Redesigning an antibody against a molluscan LYR protein

The target is the Complex 1 LYR protein domain-containing protein from Mollusca, possibly a single domain of it: MNHQYSKALSLYRALIRKGHTLRLTDKDFYLKRVRKEFEKNRNLADEAQIQKCIEKGEELMKRDNIM

The starting antibody Fv, with its heavy chain (HC) and light chain (LC) each numbered sequentially: VH: QVQLPESGPRLVKPSETLSLTCSVSGESISSSSYYWTWIRQHPGKGLEWIGNIYYSGSTNYSPSLKTRLTISIDTSKNQFYLRLNSATAADTAVYYCARADSFFFGSYRFNDGMDVWGQGTTVTVSS VL: DIVMTQSPLSLPVTPGEPASISCRSSQSDPEIEDGKAVDWYLQKPGQSPQLLIYLIDIPYSGVPDRFSGSGSGTYFTLKISRVEAEDVGVYYCMQSFQGLSTFGQGTKVEIK

Co-folded model of the target and the binder:
Amino acid sequence: MNHQYSKALSLYRALIRKGHTLRLTDKDFYLKRVRKEFEKNRNLADEAQIQKCIEKGEELMKRDNIM
Amino acid sequence: QVQLPESGPRLVKPSETLSLTCSVSGESISSSSYYWTWIRQHPGKGLEWIGNIYYSGSTNYSPSLKTRLTISIDTSKNQFYLRLNSATAADTAVYYCARADSFFFGSYRFNDGMDVWGQGTTVTVSS
Amino acid sequence: DIVMTQSPLSLPVTPGEPASISCRSSQSDPEIEDGKAVDWYLQKPGQSPQLLIYLIDIPYSGVPDRFSGSGSGTYFTLKISRVEAEDVGVYYCMQSFQGLSTFGQGTKVEIK
Repeated sequence: MNHQYSKALSLYRALIRKGHTLRLTDKDFYLKRVRKEFEKNRNLADEAQIQKCIEKGEELMKRDNIM
Repeated sequence: QVQLPESGPRLVKPSETLSLTCSVSGESISSSSYYWTWIRQHPGKGLEWIGNIYYSGSTNYSPSLKTRLTISIDTSKNQFYLRLNSATAADTAVYYCARADSFFFGSYRFNDGMDVWGQGTTVTVSS
Repeated sequence: DIVMTQSPLSLPVTPGEPASISCRSSQSDPEIEDGKAVDWYLQKPGQSPQLLIYLIDIPYSGVPDRFSGSGSGTYFTLKISRVEAEDVGVYYCMQSFQGLSTFGQGTKVEIK
């Protein structure tokens, strides 16, 4: 439980940090999109489903072309 | 521009209830993006986090104050409130309200970054 | 309960010199080592606190780039690369975890 919490927060922080490399107008849109994508998953209760979403996000973060 | 003025009686007698209001202006308190937070600062001391509330009414309380503490929200008035029962001199402080960034992922709730603060209101608990 | 311990508690500085403040979290669980939400706030004399850094190392909008945050595990640092006279005040770290938050004791930064 704490492990998944920590990984989800770390993923969120990494996404927000990447947003700070963008121009101001792109930054605002990007950050709102990141929050919206996380909130789409607010009703997940199954630990296995939550883990899969975190792993998918972590794999996408390893790519250099996020936008 | 978002503002969070605190208000309430500046003098509270021991054993009575300390009651404060935070009035939110410039945005709706019904936002899913924020926790609404109470913080206090004793004379000459540091900041102490008291608790927060989400617009749904869900609360988190500091363990040290939990047994005396109630935080509530009235979305129709765009206000949230602090009640601290059985006040003592140790509750004398400057009280702040603030908004904290929040989001959800599954059953997890994250709150971070208190980016807007009220100006603070001094409450003295004294006979 | 999480306890955040700041060091030093008092930090006299000379303008133009670097300054560093540390904060240690009592939360040592290795499962959450990478996922802590740690903020830094400055309370200037006579003012409400203001957010400087959130999520360990992300500067809040409008914060001068001389302020930076870092850390992982249980140890977190705020650095000021060149202190200015306007930087005096009390600096607080704060950790948030599952809806709860805990401030450090504060570090008073003042001009020597």

All structures and outcomes here are computed, and none is measured by experiment.

Round 1: how do HC F104V and Y108H, with LC E31L and I56V, compare with the starting design, the initial reference?

Result: The variant is inferior by the score. In the reference, HC Tyr108 hydrogen-bonds to and lies against target Met1 and Gln4, and also contacts Tyr5. HC Phe104 rests on target Arg42, while LC Glu31 and Ile56 meet target His3 and Arg13. Smaller side chains may cover these surfaces less well, but the variant cannot be placed reliably, so its contacts are unknown.

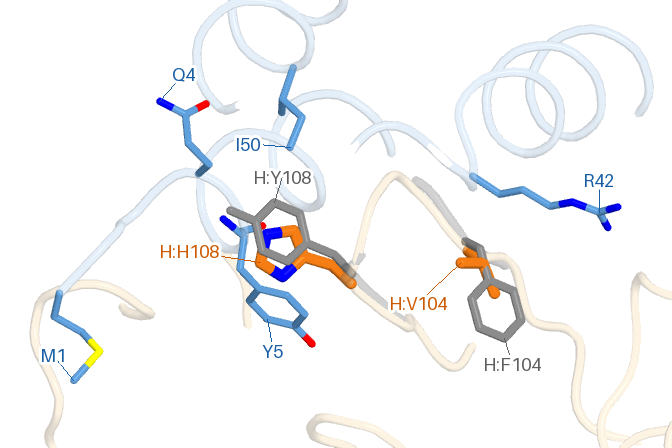
HC Y108H and F104V near target Met1, Gln4, Tyr5 and Arg42, with old side chains gray, new ones orange and target residues blue. Each close-up shows one of several predicted models, with close polar atoms joined by dashes; only those that persist from model to model count as bonds in the text.

Round 2: what do HC Y108P and LC D29Q do?

Result: The calculation strongly disfavors them. Proline removes the ring at HC 108 and constrains the CDR-H3 backbone, while glutamine lengthens the LC side chain that hydrogen-bonds to target Asn2. Either could matter, and the binding geometry is too uncertain to tell.

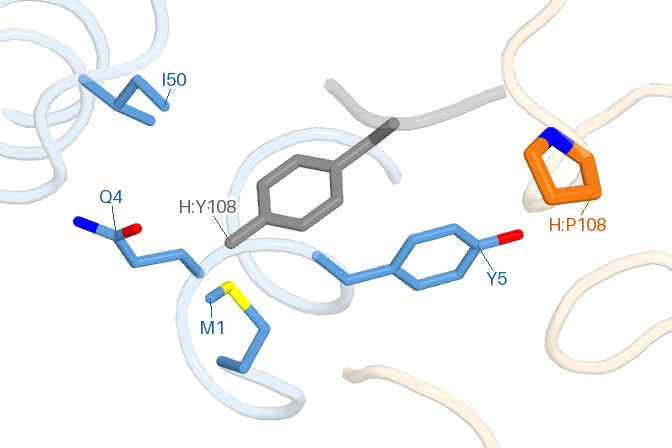
HC Y108P, laid onto the earlier pose, near target Met1, Gln4 and Tyr5.

Round 3: what about HC Y108R with LC I58T?

Result: This pair is predicted to be very damaging. A flexible, charged chain replaces the HC ring, and small, polar threonine replaces the CDR-L2 isoleucine lying along target Ile16, Arg17 and His20. Lost nonpolar surface is a plausible cause, although no dependable model of the complex emerges.

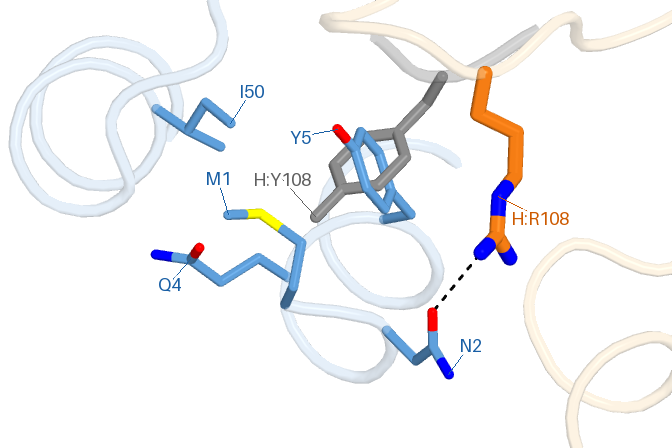
HC Y108R near target Met1, Gln4 and Tyr5.

Round 4: how do HC Y54H and G106R fare?

Result: The variant is expected to be a weaker binder. In the reference, HC Tyr54 in CDR-H2 grazes target Arg42, and HC Gly106 makes a backbone hydrogen bond with target Asn41. Arginine adds bulk and charge there, but the variant's placement is unreliable and the cause stays open.

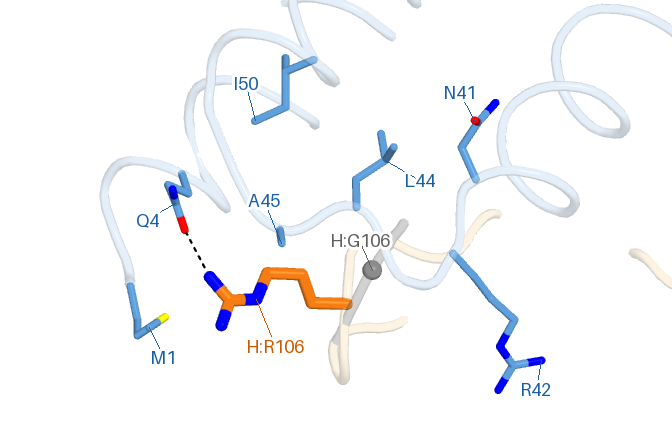
HC G106R near target Asn41, Arg42 and Leu44.

Round 5: what follows from HC Y108F, R109S and D112N, with LC E33R?

Result: The set is predicted to be advantageous and becomes the reference. HC Phe108 gives up tyrosine's hydrogen bonds but stays against target Met1, Gln4 and Tyr5 and adds Ala8, suggesting that the ring matters more than the hydroxyl. HC Asn112 hydrogen-bonds to target Tyr12, where aspartate had no stable contact. HC 109 and LC 33 remain peripheral. No single replacement can claim the gain.

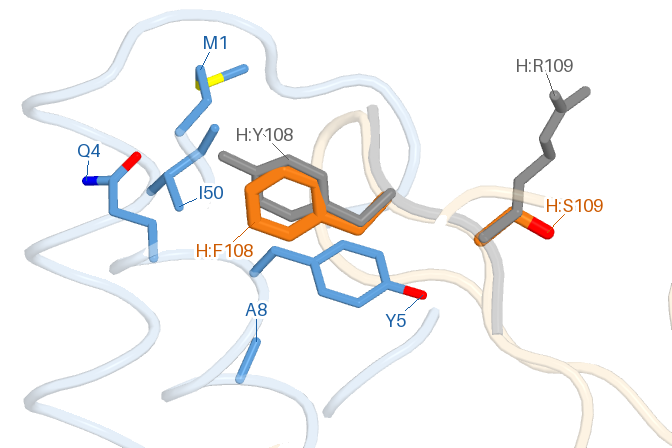
HC Y108F and R109S near target Gln4, Tyr5 and Ala8.

Round 6: what is the effect of HC F104L and S107R?

Result: The pair is superior by the score and is carried into the reference. HC Leu104 keeps the contact with target Arg42. HC Arg107 rests against target Ala45, where serine made a backbone hydrogen bond with Leu44 in the same loop. HC Ser33 also gains a hydrogen bond to target Arg35, and HC Phe105 reaches target Ile50, so the benefit may be spread across the interface.

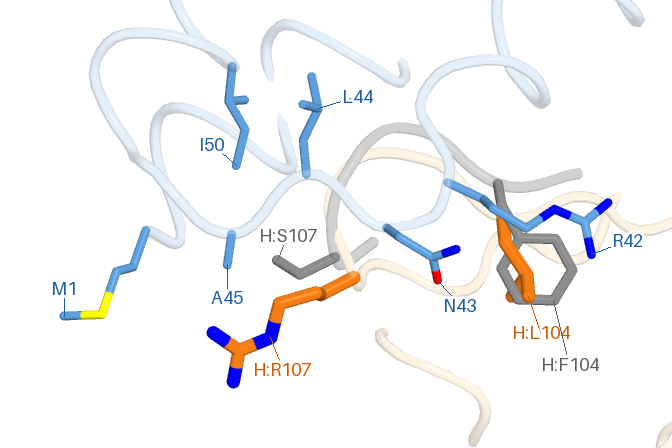
HC S107R and F104L near target Arg42, Leu44 and Ala45.

Round 7: how do LC K36M and F97Y compare?

Result: This variant is predicted to bind more weakly. LC Tyr97 in CDR-L3 stays against target Tyr5 and adds a hydrogen bond to Asn2, while LC Met36, like lysine, only brushes target Leu9. However, LC Asp29, Glu31 and Ile32 lose contacts with target Asn2, His3 and Ser6, respectively. That loosening of CDR-L1 may outweigh the new bond.

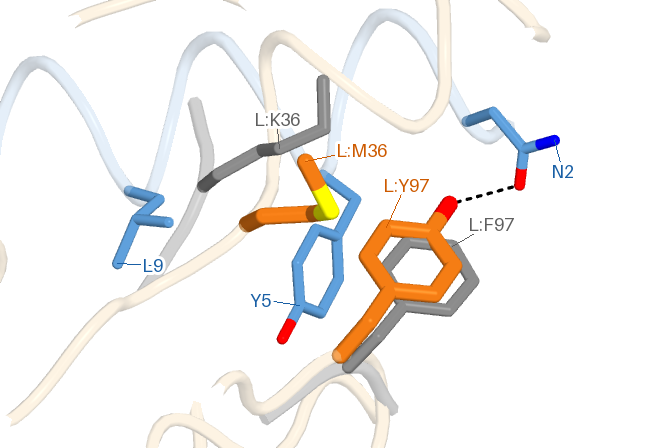
LC F97Y and K36M near target Asn2, Tyr5 and Leu9.

Round 8: what happens with HC S32Y and G106L?

Result: They are disfavored by the calculation. HC Tyr32 hydrogen-bonds to target Arg42, which serine only skimmed. HC Leu106 keeps the backbone bond with target Asn41 and reaches Leu44, Ile50, Cys53 and Ile54. Yet HC Tyr54 loses its bond to target Arg42, and HC Phe105 loses target Ile50. The larger side chains may simply compete with their neighbors.

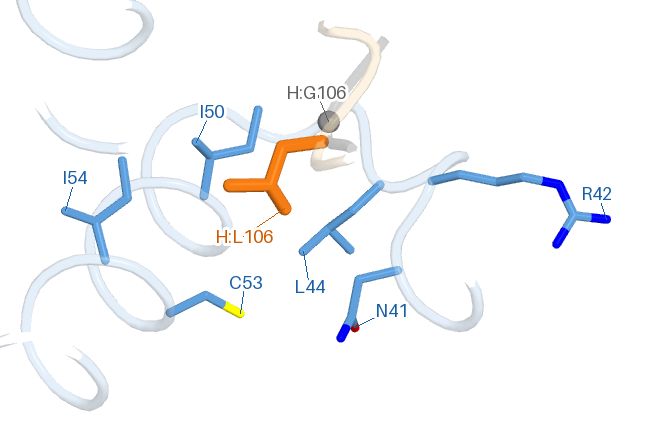
HC G106L near target Asn41, Leu44, Ile50, Cys53 and Ile54.

Round 9: what do HC L104R and LC D57T bring?

Result: The design is expected to be a weaker binder. HC Arg104 makes only glancing contact with target Arg42, perhaps because like charges repel. LC Asp57 forms salt bridges with target Arg13 and Arg17, whereas neutral threonine offers just a hydrogen bond to Arg17. Both changes appear to worsen the charge match.

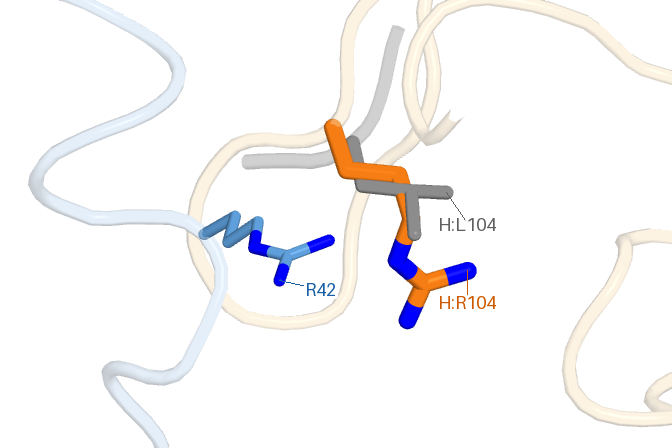
HC L104R near target Arg42.

Round 10: how does the design respond to HC F110I and LC E31T?

Result: Both are predicted to be tolerated, with no clear gain, so the reference stays. HC Ile110 keeps target Leu9 and trades Tyr5 for Tyr12, suggesting that an aliphatic side chain also suits this helical surface. LC Thr31 keeps target His3 but lacks glutamate's backbone-mediated bond to target Ser6.

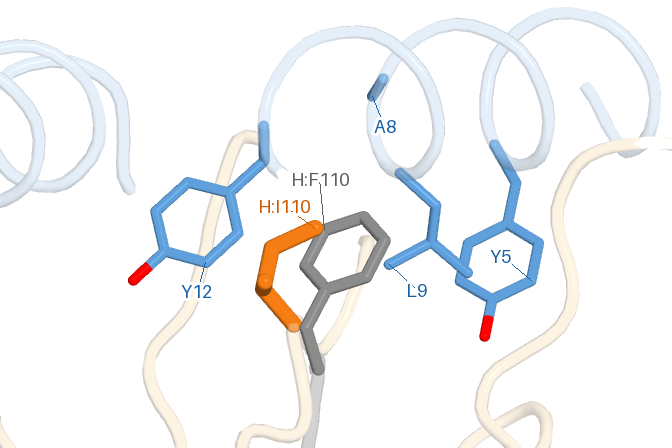
HC F110I near target Tyr5, Leu9 and Tyr12.

Round 11: what comes of HC N112V with LC E31K, Y54F and I56D?

Result: The combination is far inferior by the score. Valine removes a polar group near target Tyr12, lysine reverses the charge beside target His3, phenylalanine drops a framework hydroxyl near target Ile16, and aspartate adds charge by target Arg13. Most of these positions make only light contact in the reference, and without a trustworthy model the drop is unexplained.

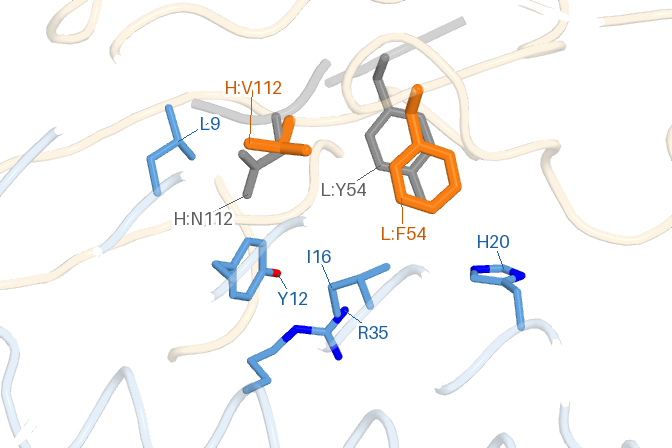
LC Y54F and HC N112V near target Tyr12, Ile16, His20 and Arg35.

Round 12: what about HC S32G and LC A37L?

Result: Weaker binding is predicted. LC Leu37 settles against target Leu9, which alanine hardly reached, and HC Gly32 stays at the fringe near target Glu39. Hydrogen bonds to target Arg35, Arg42 and Asn2 vanish as others form with Glu39, Tyr12 and Tyr5. This mixed exchange does not clearly explain the decline.

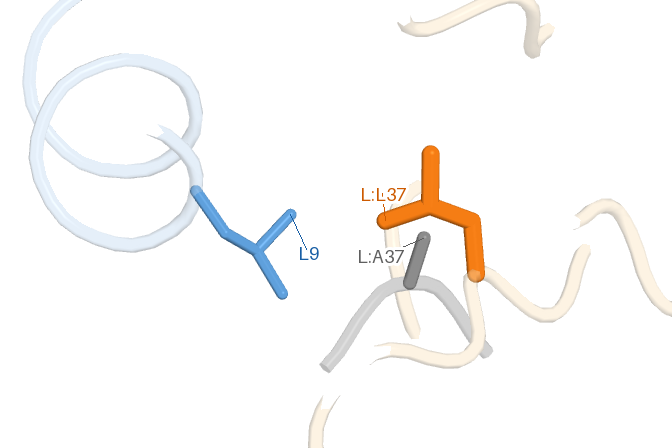
LC A37L near target Leu9.

Round 13: how do LC E31L and G35N fare?

Result: The calculation disfavors the pair. LC Asn35 lies against target Ser6 and bonds to its backbone, replacing a bond made through glycine's own backbone. LC Leu31 loses glutamate's contacts with target His3 and Ser6, and LC Asp29 and Ile32 release target Asn2. CDR-L1 seems to fit the target's N-terminus less well.

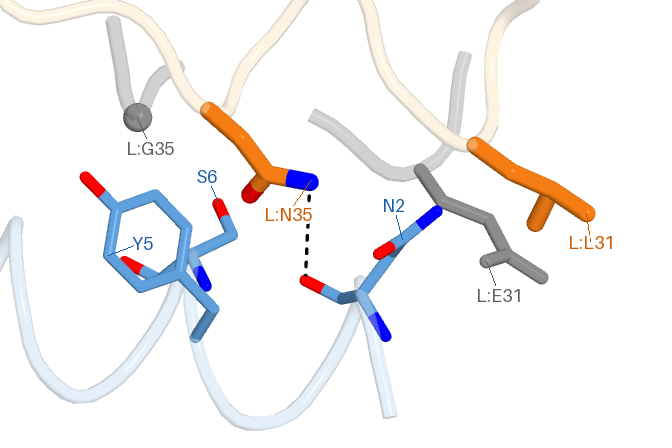
LC G35N and E31L near target Asn2, Tyr5 and Ser6, with the old binder laid onto the new pose.

Round 14: what is the effect of HC G106K and S109N?

Result: Predicted binding is essentially unchanged, and the reference is kept. The backbone bond of HC 106 moves from target Asn41 to Arg42, so glycine is apparently not essential. HC Asn109 loses serine's faint contact with target Tyr5. Around target Arg42, gains by HC Tyr54 and Ser102 may offset the contact lost by HC Leu104.

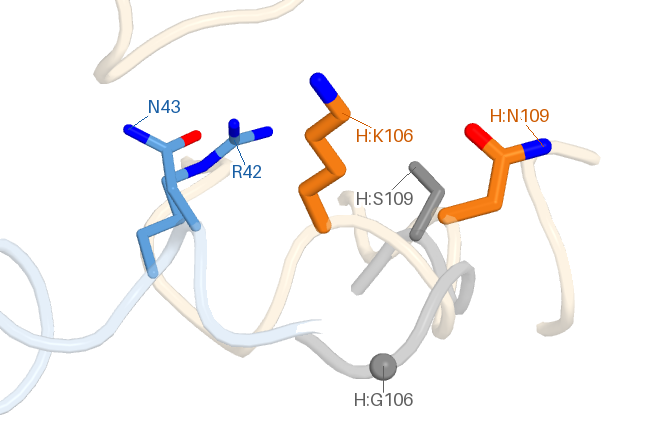
HC G106K and S109N near target Arg42 and Asn43, with the old binder laid onto the new pose.

Round 15: what happens with HC L104Y and LC I32R, D57N and Q98E?

Result: This design is predicted to bind much more weakly. HC Tyr104 still meets target Arg42, but the LC gives up a good deal. LC Asn57 touches target Arg17 without aspartate's salt bridges, LC Glu98 loses glutamine's bonds to target Asn2 and Tyr5, and LC Arg32 loses isoleucine's close fit against target Asn2 and Ser6. These losses probably add up.

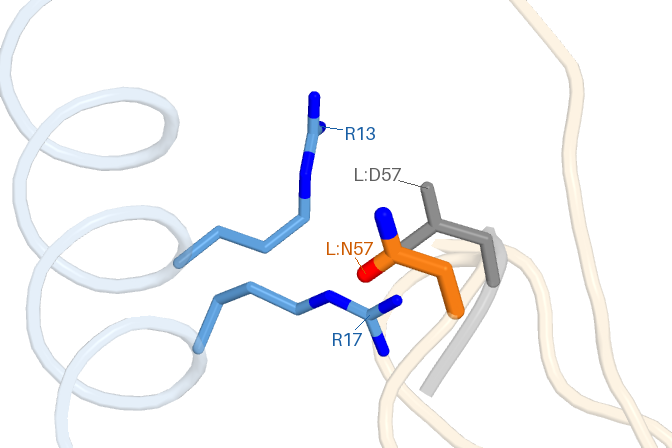
LC D57N near target Arg13 and Arg17.

Round 16: how do HC F103W and F110Y compare?

Result: The two are about level with the reference by the score, and are not adopted. HC Trp103 keeps target Tyr12, Arg35 and Phe38, exchanging Glu39 for Leu9. HC Tyr110 keeps target Tyr5 and Leu9 and adds a bond to the Tyr5 backbone. Both sites seem to have room for larger aromatics, without evident benefit.

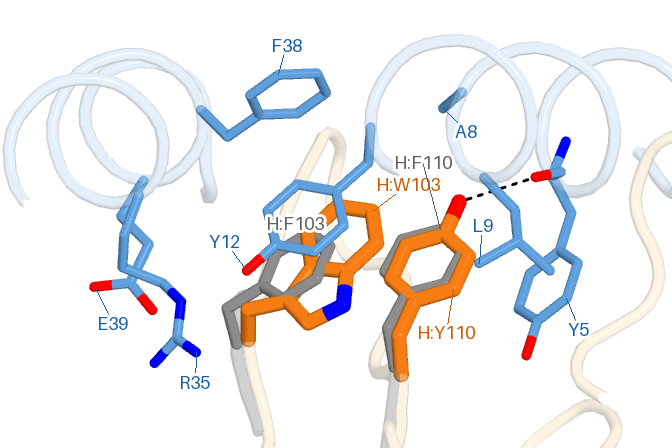
HC F103W and F110Y near target Tyr5, Leu9, Tyr12, Arg35 and Phe38.

Round 17: what do HC D101H and L104F do?

Result: The variant is expected to be a much stronger binder and becomes the reference. HC His101 lies against target Arg35 in place of aspartate's salt bridge. The restored HC Phe104 covers target Glu39 as well as Arg42, and HC Ser32 and Tyr54 also close in on Glu39. Broader contact along this helix may outweigh the lost charge pair, though the two replacements cannot be separated.

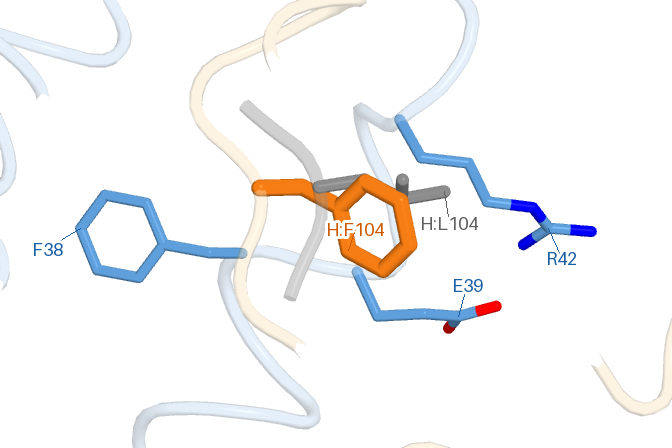
HC L104F near target Phe38, Glu39 and Arg42, with the old binder laid onto the new pose.

This last reference is the best design overall, far superior to the start by the score, and its interface is modelled with confidence. It carries HC D101H, S107R, Y108F, R109S and D112N, plus LC E33R: VH: QVQLPESGPRLVKPSETLSLTCSVSGESISSSSYYWTWIRQHPGKGLEWIGNIYYSGSTNYSPSLKTRLTISIDTSKNQFYLRLNSATAADTAVYYCARAHSFFFGRFSFNNGMDVWGQGTTVTVSS VL: DIVMTQSPLSLPVTPGEPASISCRSSQSDPEIRDGKAVDWYLQKPGQSPQLLIYLIDIPYSGVPDRFSGSGSGTYFTLKISRVEAEDVGVYYCMQSFQGLSTFGQGTKVEIK

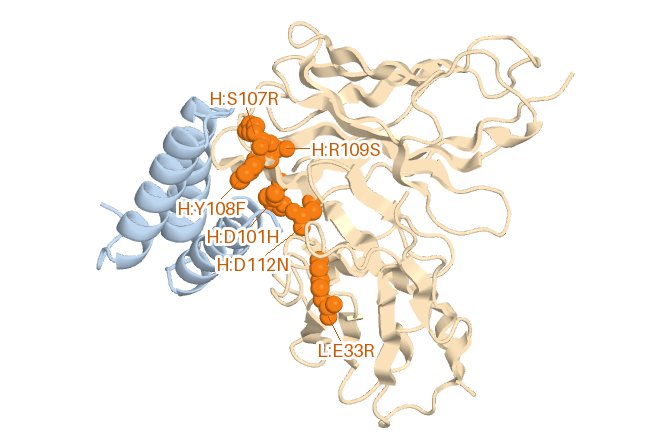
The final complex, with the target pale blue, the binder pale orange and side chains that differ from the start as orange spheres.

What does this target want from a binder?

The predictions favor large nonpolar side chains in CDR-H3. HC Phe103 and Phe105 cover target Tyr12 and Phe38, with the latter ring reaching Cys53 and Ile54. HC Phe108 and Phe110 flank target Tyr5, and HC Phe104 spans target Glu39 and Arg42. Tryptophan is tolerated at HC 103, isoleucine or tyrosine at HC 110, and leucine at HC 104. The best design also sets HC His101 against target Arg35 and bonds the backbone of HC Arg107 to target Arg42 and Leu44.

On the LC, the predictions favor acidic Asp57 facing target Arg13 and Arg17, nonpolar Leu55 and Ile58 along the same helix, and Phe97 and Gln98 at target Tyr5.

They disfavor designs that replace the six-membered ring at HC 108, neutralize LC 57, put arginine at HC 104 or loosen CDR-L1, and extra bulk at HC 106 brings no predicted gain. Every replacement is made alongside others, so these preferences for individual positions remain inferences.